Researcher: The target is a putative nickel-responsive regulator from the TACK group, possibly just one domain of it, and the binder is a 74-residue minibinder.

Target sequence: MTVISVSVPETLLERVENSIREQGFANRSEIIRQALRAFVMESRNLRELEGEIAASITIIYERGAKNEQISEIQHSFGDIISTYLHAHIEEDYCLEVIVVRGEADNLRKLVEAFRTNEHINQIKVSILKTPKKTDAIKRL

Starting design: HREEEIERNLSLIEDMLLDAGLDEEFVEEVIEALEVPGNLGVIRRVRELAEEGNPEEAFDFAVEAILEEIIKNQ

Structure prediction before any mutation:
Amino acid sequence: MTVISVSVPETLLERVENSIREQGFANRSEIIRQALRAFVMESRNLRELEGEIAASITIIYERGAKNEQISEIQHSFGDIISTYLHAHIEEDYCLEVIVVRGEADNLRKLVEAFRTNEHINQIKVSILKTPKKTDAIKRL
Amino acid sequence: HREEEIERNLSLIEDMLLDAGLDEEFVEEVIEALEVPGNLGVIRRVRELAEEGNPEEAFDFAVEAILEEIIKNQ
């Protein structure tokens, strides 16, 4: 019998358990492994994207802190950013919704740039593939 | 190159964790989860801890960093 054990802060585990779909785990290791598997699966979907894609990226970051870095990221990827919305939430945070359309490789680079930025508190990526045209037969 | 450094570090980390007798499936899951964000700072720190003879501490640090990333990506 393999004993799987790992030590992480309890408050972090509670937050992770609350964020995943399945509840009522028997122990810490099950919570952690399920979260890791879900994370990898979602991230592999991003890695395996090919071709032209459409997506939205929502970020929340601290107001005033290193806003120039976030703006520079957006400038660097201006070719694939169709539009964005900027809003202030609560006293100390900014929310941006960034609409992206472009080649999957460039989307991946943009997402990575945000994910590695230490001032971004939350990021959510919603990806849809561009529908393929039906060349031969129209339904209905 | 950044991508080459990531691959090199992850290979070394995986070898050290498996050599220490940590569960192979769990190690593989952690390695995959580190690779996806590609946070070189976290990956380098995990390698440093494993090299210092603290493979269990390196594993714990890696898991904690990944869980923090998961919360960020909600």

How does the binder sit?

Modeller: All the structures and binding effects here come from computation, not measurement. The binder's helix 4 runs along a largely hydrophobic surface, from the target's V6 and V8 past L12 and V16 to A35, L36 and F39. Near its end, binder K72 hydrogen bonds to the target backbone at N117, I120 and I123. Helix 2 rests F26 against target I4, I32, R33 and L36, while its glutamates pair with target R33, R37 and R44. In the following loop, binder V36 and P37 meet target F39.

Researcher: Taking that as the parent sequence, what does E68P do?

Modeller: It is predicted to be severely damaging. Binder E68 lies in helix 4 against target L12, and the variant cannot be placed reliably. Proline lacks a backbone amide hydrogen, so it probably disrupts the helix carrying much of the interface.

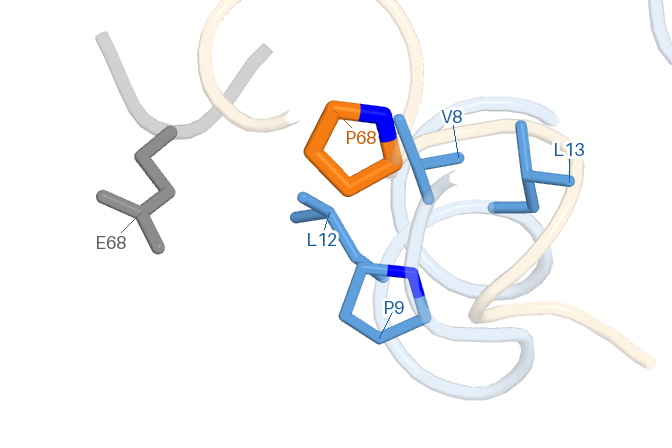
E68P laid onto the earlier pose near target V8, P9, L12 and L13, with the old side chain gray, the new one orange and target residues blue. Throughout, dashed lines are the polar contacts of just the one model drawn; the discussion ignores those that don't recur across predictions.

Researcher: What about I71W, further along that helix?

Modeller: That ranks worse than the parent sequence. The isoleucine fits against target R15 and V16, whereas tryptophan leaves the binding mode uncertain. Its broad, rigid ring may need more room than this spot offers.

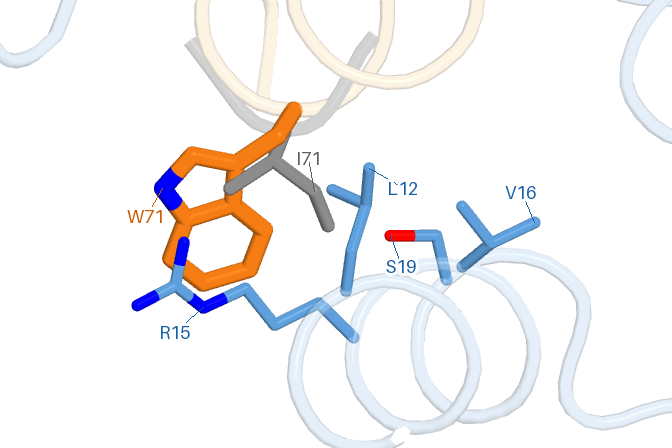
I71W beside target L12, R15, V16 and S19.

Researcher: And D60A?

Modeller: Predicted binding is reduced, and no dependable arrangement emerges. From helix 4, D60 contacts target V6 and S7 and hydrogen bonds to the S7 backbone. Alanine's methyl group cannot make that bond, which plausibly helps anchor the target's loop.

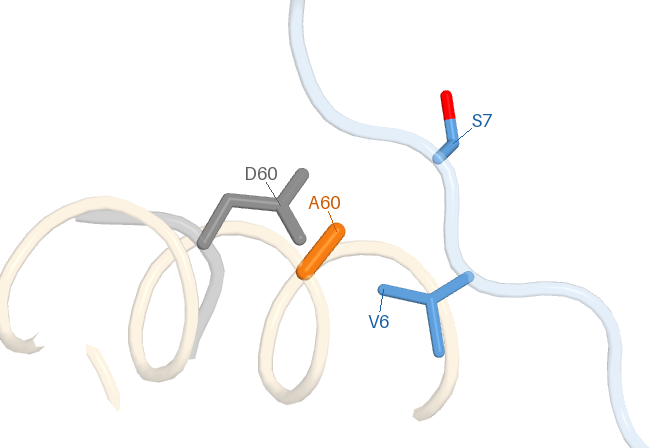
D60A with target V6 and S7.

Researcher: How does I66E fare?

Modeller: The variant is predicted to bind far more weakly, with no clear docking position. I66 presses from helix 4 onto target L36 and F39. Burying a carboxylate against those nonpolar side chains would mean shedding water with little compensation, a likely reason for the loss.

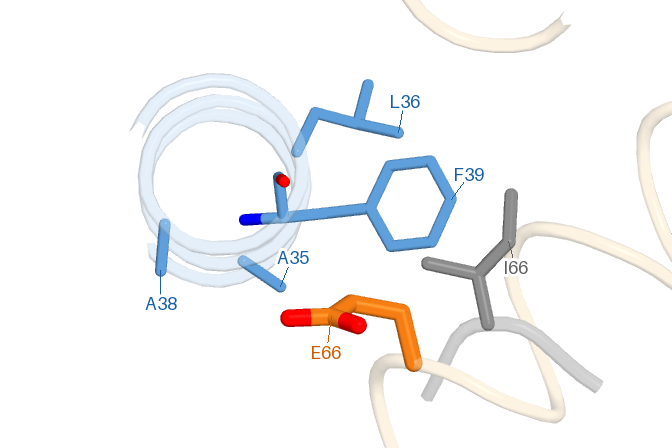
I66E among target A35, L36, A38 and F39.

Researcher: What happens with E35Q/E69L?

Modeller: The pair ranks worse. Binder E35, in helix 2, only grazes target R47, while E69, in helix 4, leans on target F39. Leucine might seem a natural partner for an aromatic ring, but the modelled complex is too uncertain to show its contacts. Both substitutions remove a negative charge, and their effects cannot be separated.

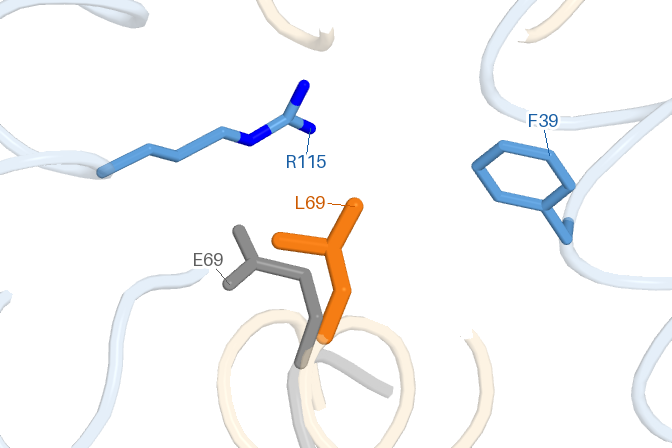
E69L near target F39 and R115.

Researcher: And D23E/V63A together?

Modeller: Predicted binding is sharply reduced, and the binder's placement is unresolved. D23 is a loop residue touching target I4, and V63, in helix 4, nestles among target V6, V8 and I32. Alanine could leave a hollow in that hydrophobic cluster, though the longer acid at 23 may also contribute.

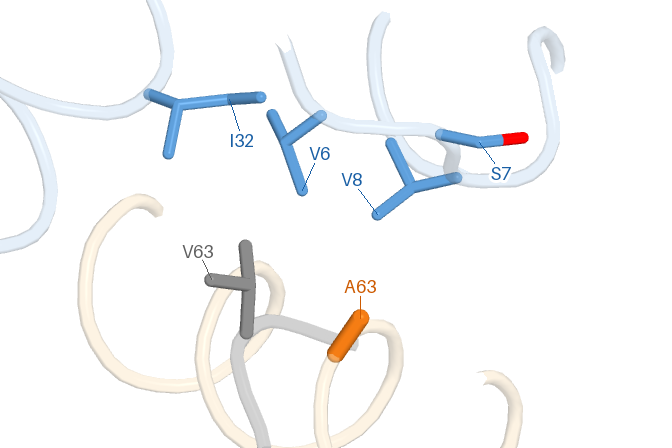
V63A superimposed on the earlier pose, with target V6, S7, V8 and I32.

Researcher: What does E69A do alone?

Modeller: It ranks far worse, again without a trustworthy model of the complex. Glutamate's methylene groups can lie against target F39 while its charged tip stays in water. Alanine has neither the reach nor the polar tip, and either might matter.

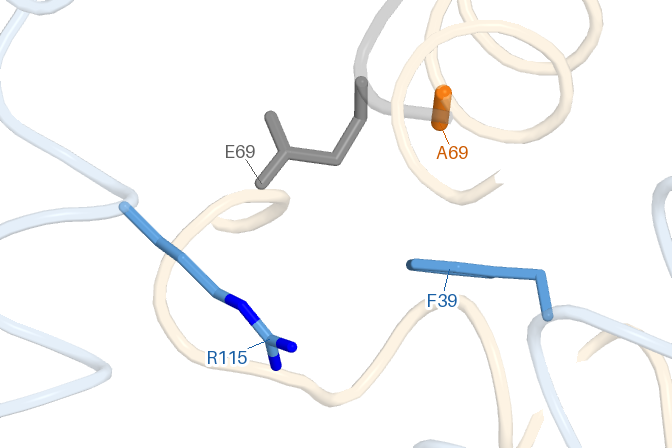
E69A overlaid on the earlier pose near target F39 and R115.

Researcher: How about A33V in helix 2?

Modeller: That is predicted to be highly damaging. Binder A33 sits against target F39, and with valine the contacts can no longer be assigned. The branched side chain may crowd the ring, and valine also suits a helix less well than alanine.

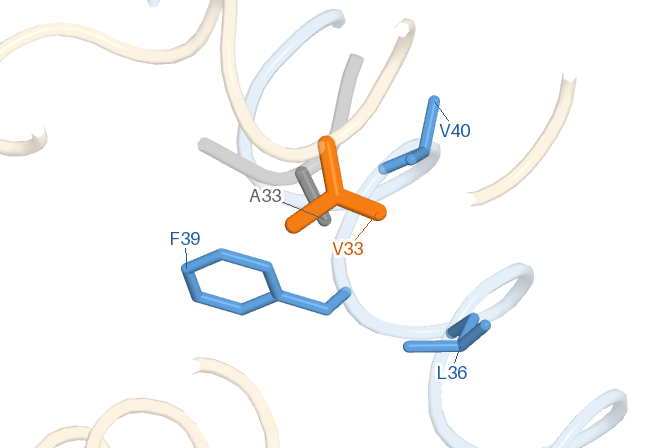
A33V facing target L36, F39 and V40.

Researcher: What comes of E56Q/F59L?

Modeller: This variant is predicted to bind more tightly and becomes the parent sequence. Both positions are in helix 4. E56 has no lasting target contact, but Q56 hydrogen bonds to the backbone of target S5. F59 rests on target V6, whereas L59 only brushes S5 and V6. Glutamine's amide can donate as well as accept hydrogen bonds, which suits exposed backbone, but the trial does not isolate either substitution.

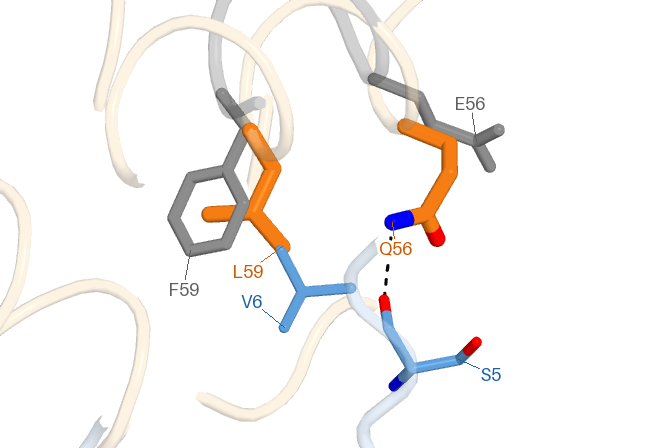
E56Q/F59L alongside target S5 and V6.

Researcher: On that background, what does I70F do?

Modeller: Predicted binding is improved, so it is carried forward. From helix 4, I70 contacts target A35 and F39. Phenylalanine keeps those and also reaches target V16, I20 and A38, apparently filling a hydrophobic pocket between helices more completely. Elsewhere, binder Q74 gains a hydrogen bond to target E42, and binder V36 and P37 pick up target R44 and S43 respectively, while binder L67 loses target V8.

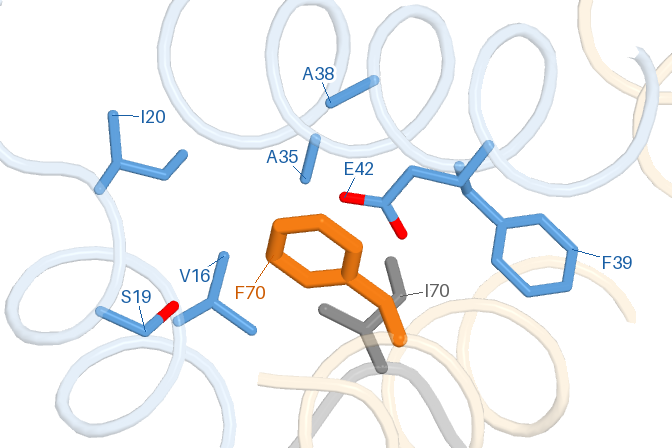
I70F surrounded by target V16, S19, I20, A35, A38, F39 and E42.

Researcher: And L59K?

Modeller: It ranks far worse than the parent sequence, with no well-defined bound position. L59 only skims target S5 and V6, so lost contacts hardly explain the size of the drop. A charge may be unwelcome beside V6, or a hydrophobic residue here may support the binder's own fold.

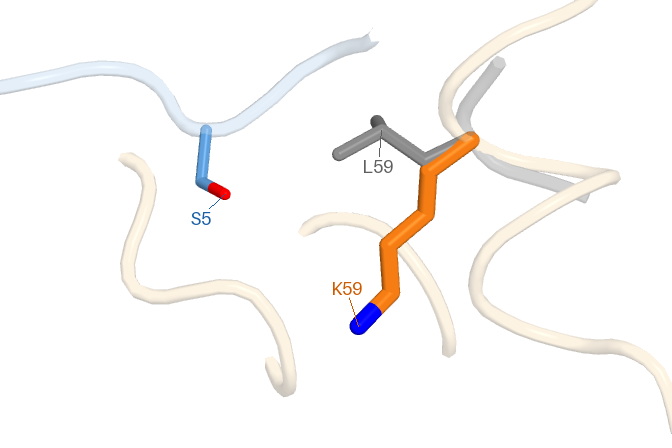
L59K next to target S5.

Researcher: What about the isomer swap L67I?

Modeller: The variant is predicted to bind more weakly. This helix 4 position keeps target L12 and V16 and adds I32, but its neighbours shift. Binder V63 loses target V8, F70 trades target V16 for E42, and I71 gains target L12. Branching nearer the backbone may disturb the fit of the surrounding hydrophobic side chains.

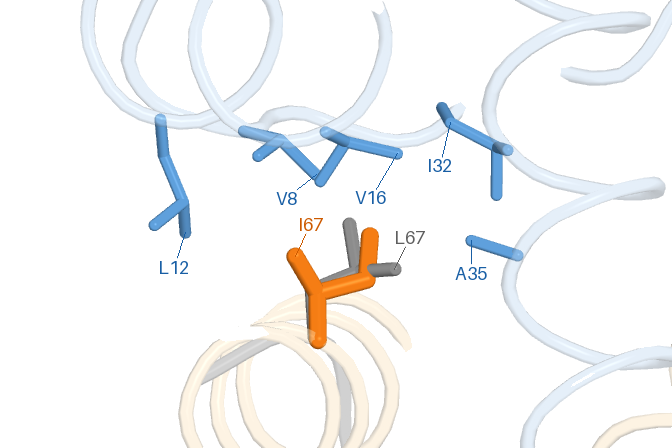
L67I with target V8, L12, V16, I32 and A35.

Researcher: How does E69R turn out?

Modeller: It is predicted to be advantageous and joins the parent sequence. Arginine lies on target F39 as glutamate does, so its own contacts do not explain the gain. Around it, binder K72 adds a hydrogen bond to the target's F114 backbone, V36 moves from target R44 to F39, and P37 leaves target F39 and S43 for E112. Considering the alanine and leucine variants too, a long side chain with a polar end may suit this position.

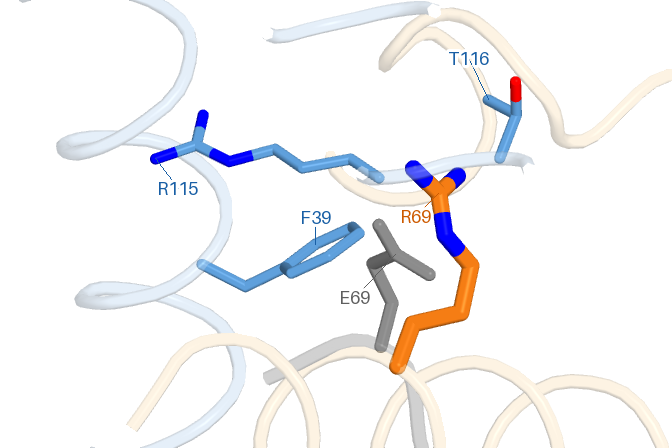
E69R close to target F39, R115 and T116.

Researcher: What does V36Q do in the binder's loop?

Modeller: Predicted binding is greatly reduced. Valine sits against target F39 and S43, but glutamine retains only a faint contact with S43. Helix 2 also shifts: F26 leaves target I4, I32 and R33 for R37, while E29 gains target V40 and a salt bridge with R44. Valine's hydrophobic contact seems to help hold that helix in register.

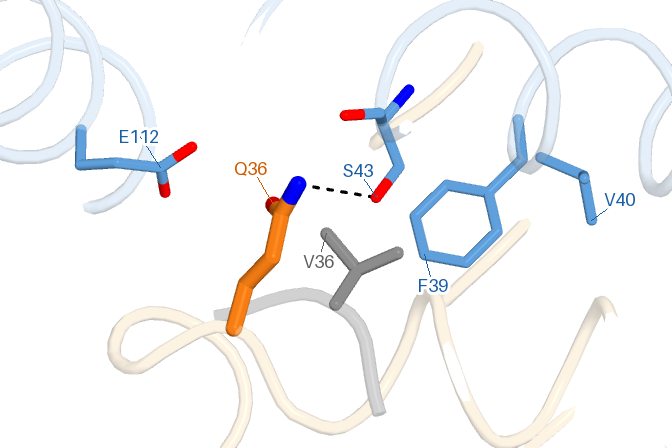
V36Q near target F39, V40, S43 and E112.

Researcher: And V36A/R69E?

Modeller: That combination ranks far worse. Binder A36 keeps target F39 but loses S43, and binder A33 gains F39. E69 stays on F39 and forms a salt bridge with target R115, yet binder K72 loses its hydrogen bond to target F114 and its packing against I123. A new salt bridge evidently does not ensure a better prediction. Undoing E69R probably costs something, but alanine's share is unknown.

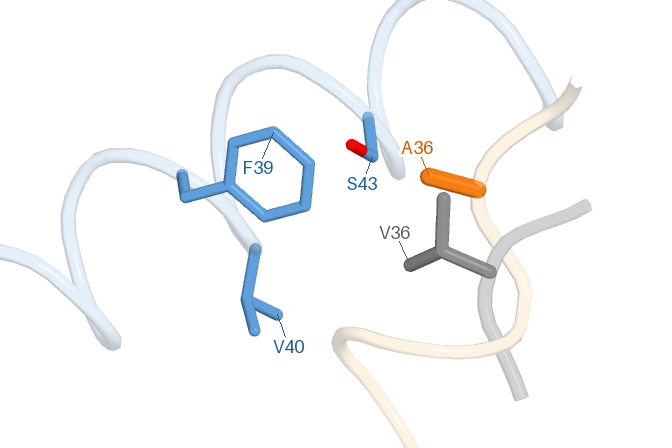
V36A with target F39, V40 and S43.

Researcher: What about V36A/F70I?

Modeller: The pair is predicted to be very damaging. Binder A36 gives up target F39 and S43 and merely grazes E112. I70 keeps target A38 and F39 but no longer reaches V16, I20 or A35. Binder F26 again slips from target I4, I32 and R33 to R37, despite new contacts from binder E29 to target V40 and from the G21 backbone to target T2. Shrinking both side chains probably loosens the fit around F39, though their separate shares are unclear.

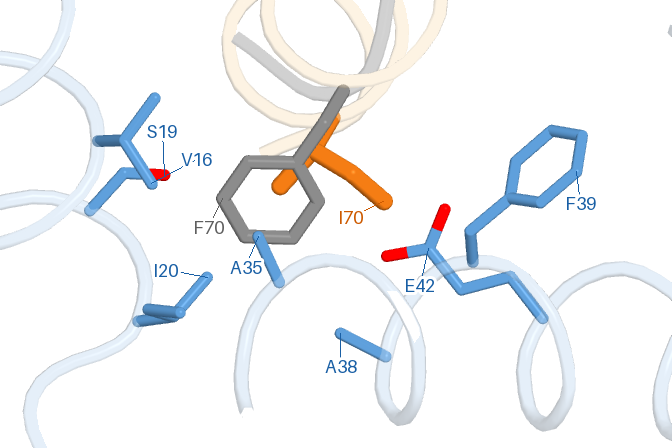
F70I amid target V16, S19, I20, A35, A38, F39 and E42.

Researcher: Which design comes out best overall?

Modeller: The one carrying E56Q/F59L/E69R/I70F, which ranks far better than the starting design and has a confidently predicted interface.

Final design: HREEEIERNLSLIEDMLLDAGLDEEFVEEVIEALEVPGNLGVIRRVRELAEEGNPQEALDFAVEAILERFIKNQ

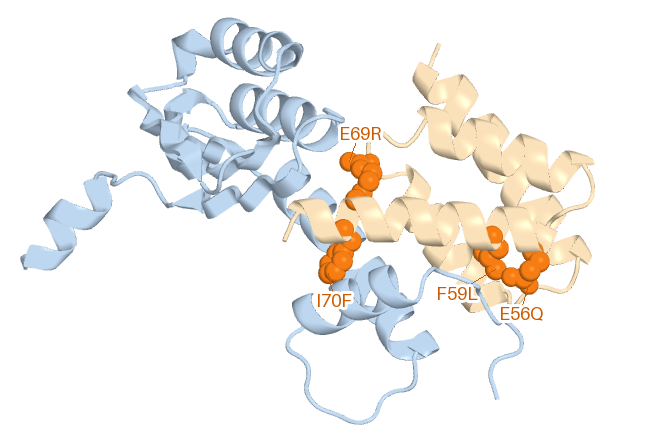
The final complex, with the target pale blue, the binder pale orange and side chains that differ from the start as orange spheres.

Researcher: So what does this target want from a binder?

Modeller: The predictions favor an unbroken helix 4 with a closely fitted hydrophobic face. That means valine at binder position 63 against target V6 and V8, isoleucine at 66 against L36 and F39, leucine at 67 against L12 and V16, and isoleucine at 71 against R15 and V16. Position 70 does better with phenylalanine, spanning the target's pocket from V16 and I20 to F39. Also around target F39, the binder is best served by alanine at 33, valine at 36 and arginine at 69.

Polar groups pin the ends of that face to the target's backbone: D60 at S7, K72 around F114 to I123, and Q56 at S5, which is favored together with L59. Helix 2 contributes F26 against target I4, I32, R33 and L36, plus salt bridges from E29 and E32 to target R33 and R44, though those positions are not varied here.

The predictions argue against proline at 68, glutamate at 66, lysine at 59, extra bulk at 33 or 71, isoleucine at 67, glutamine at 36 and alanine at 60 or 69. Alanine at 36 or 63 also looks unfavorable, although each appears only alongside another substitution.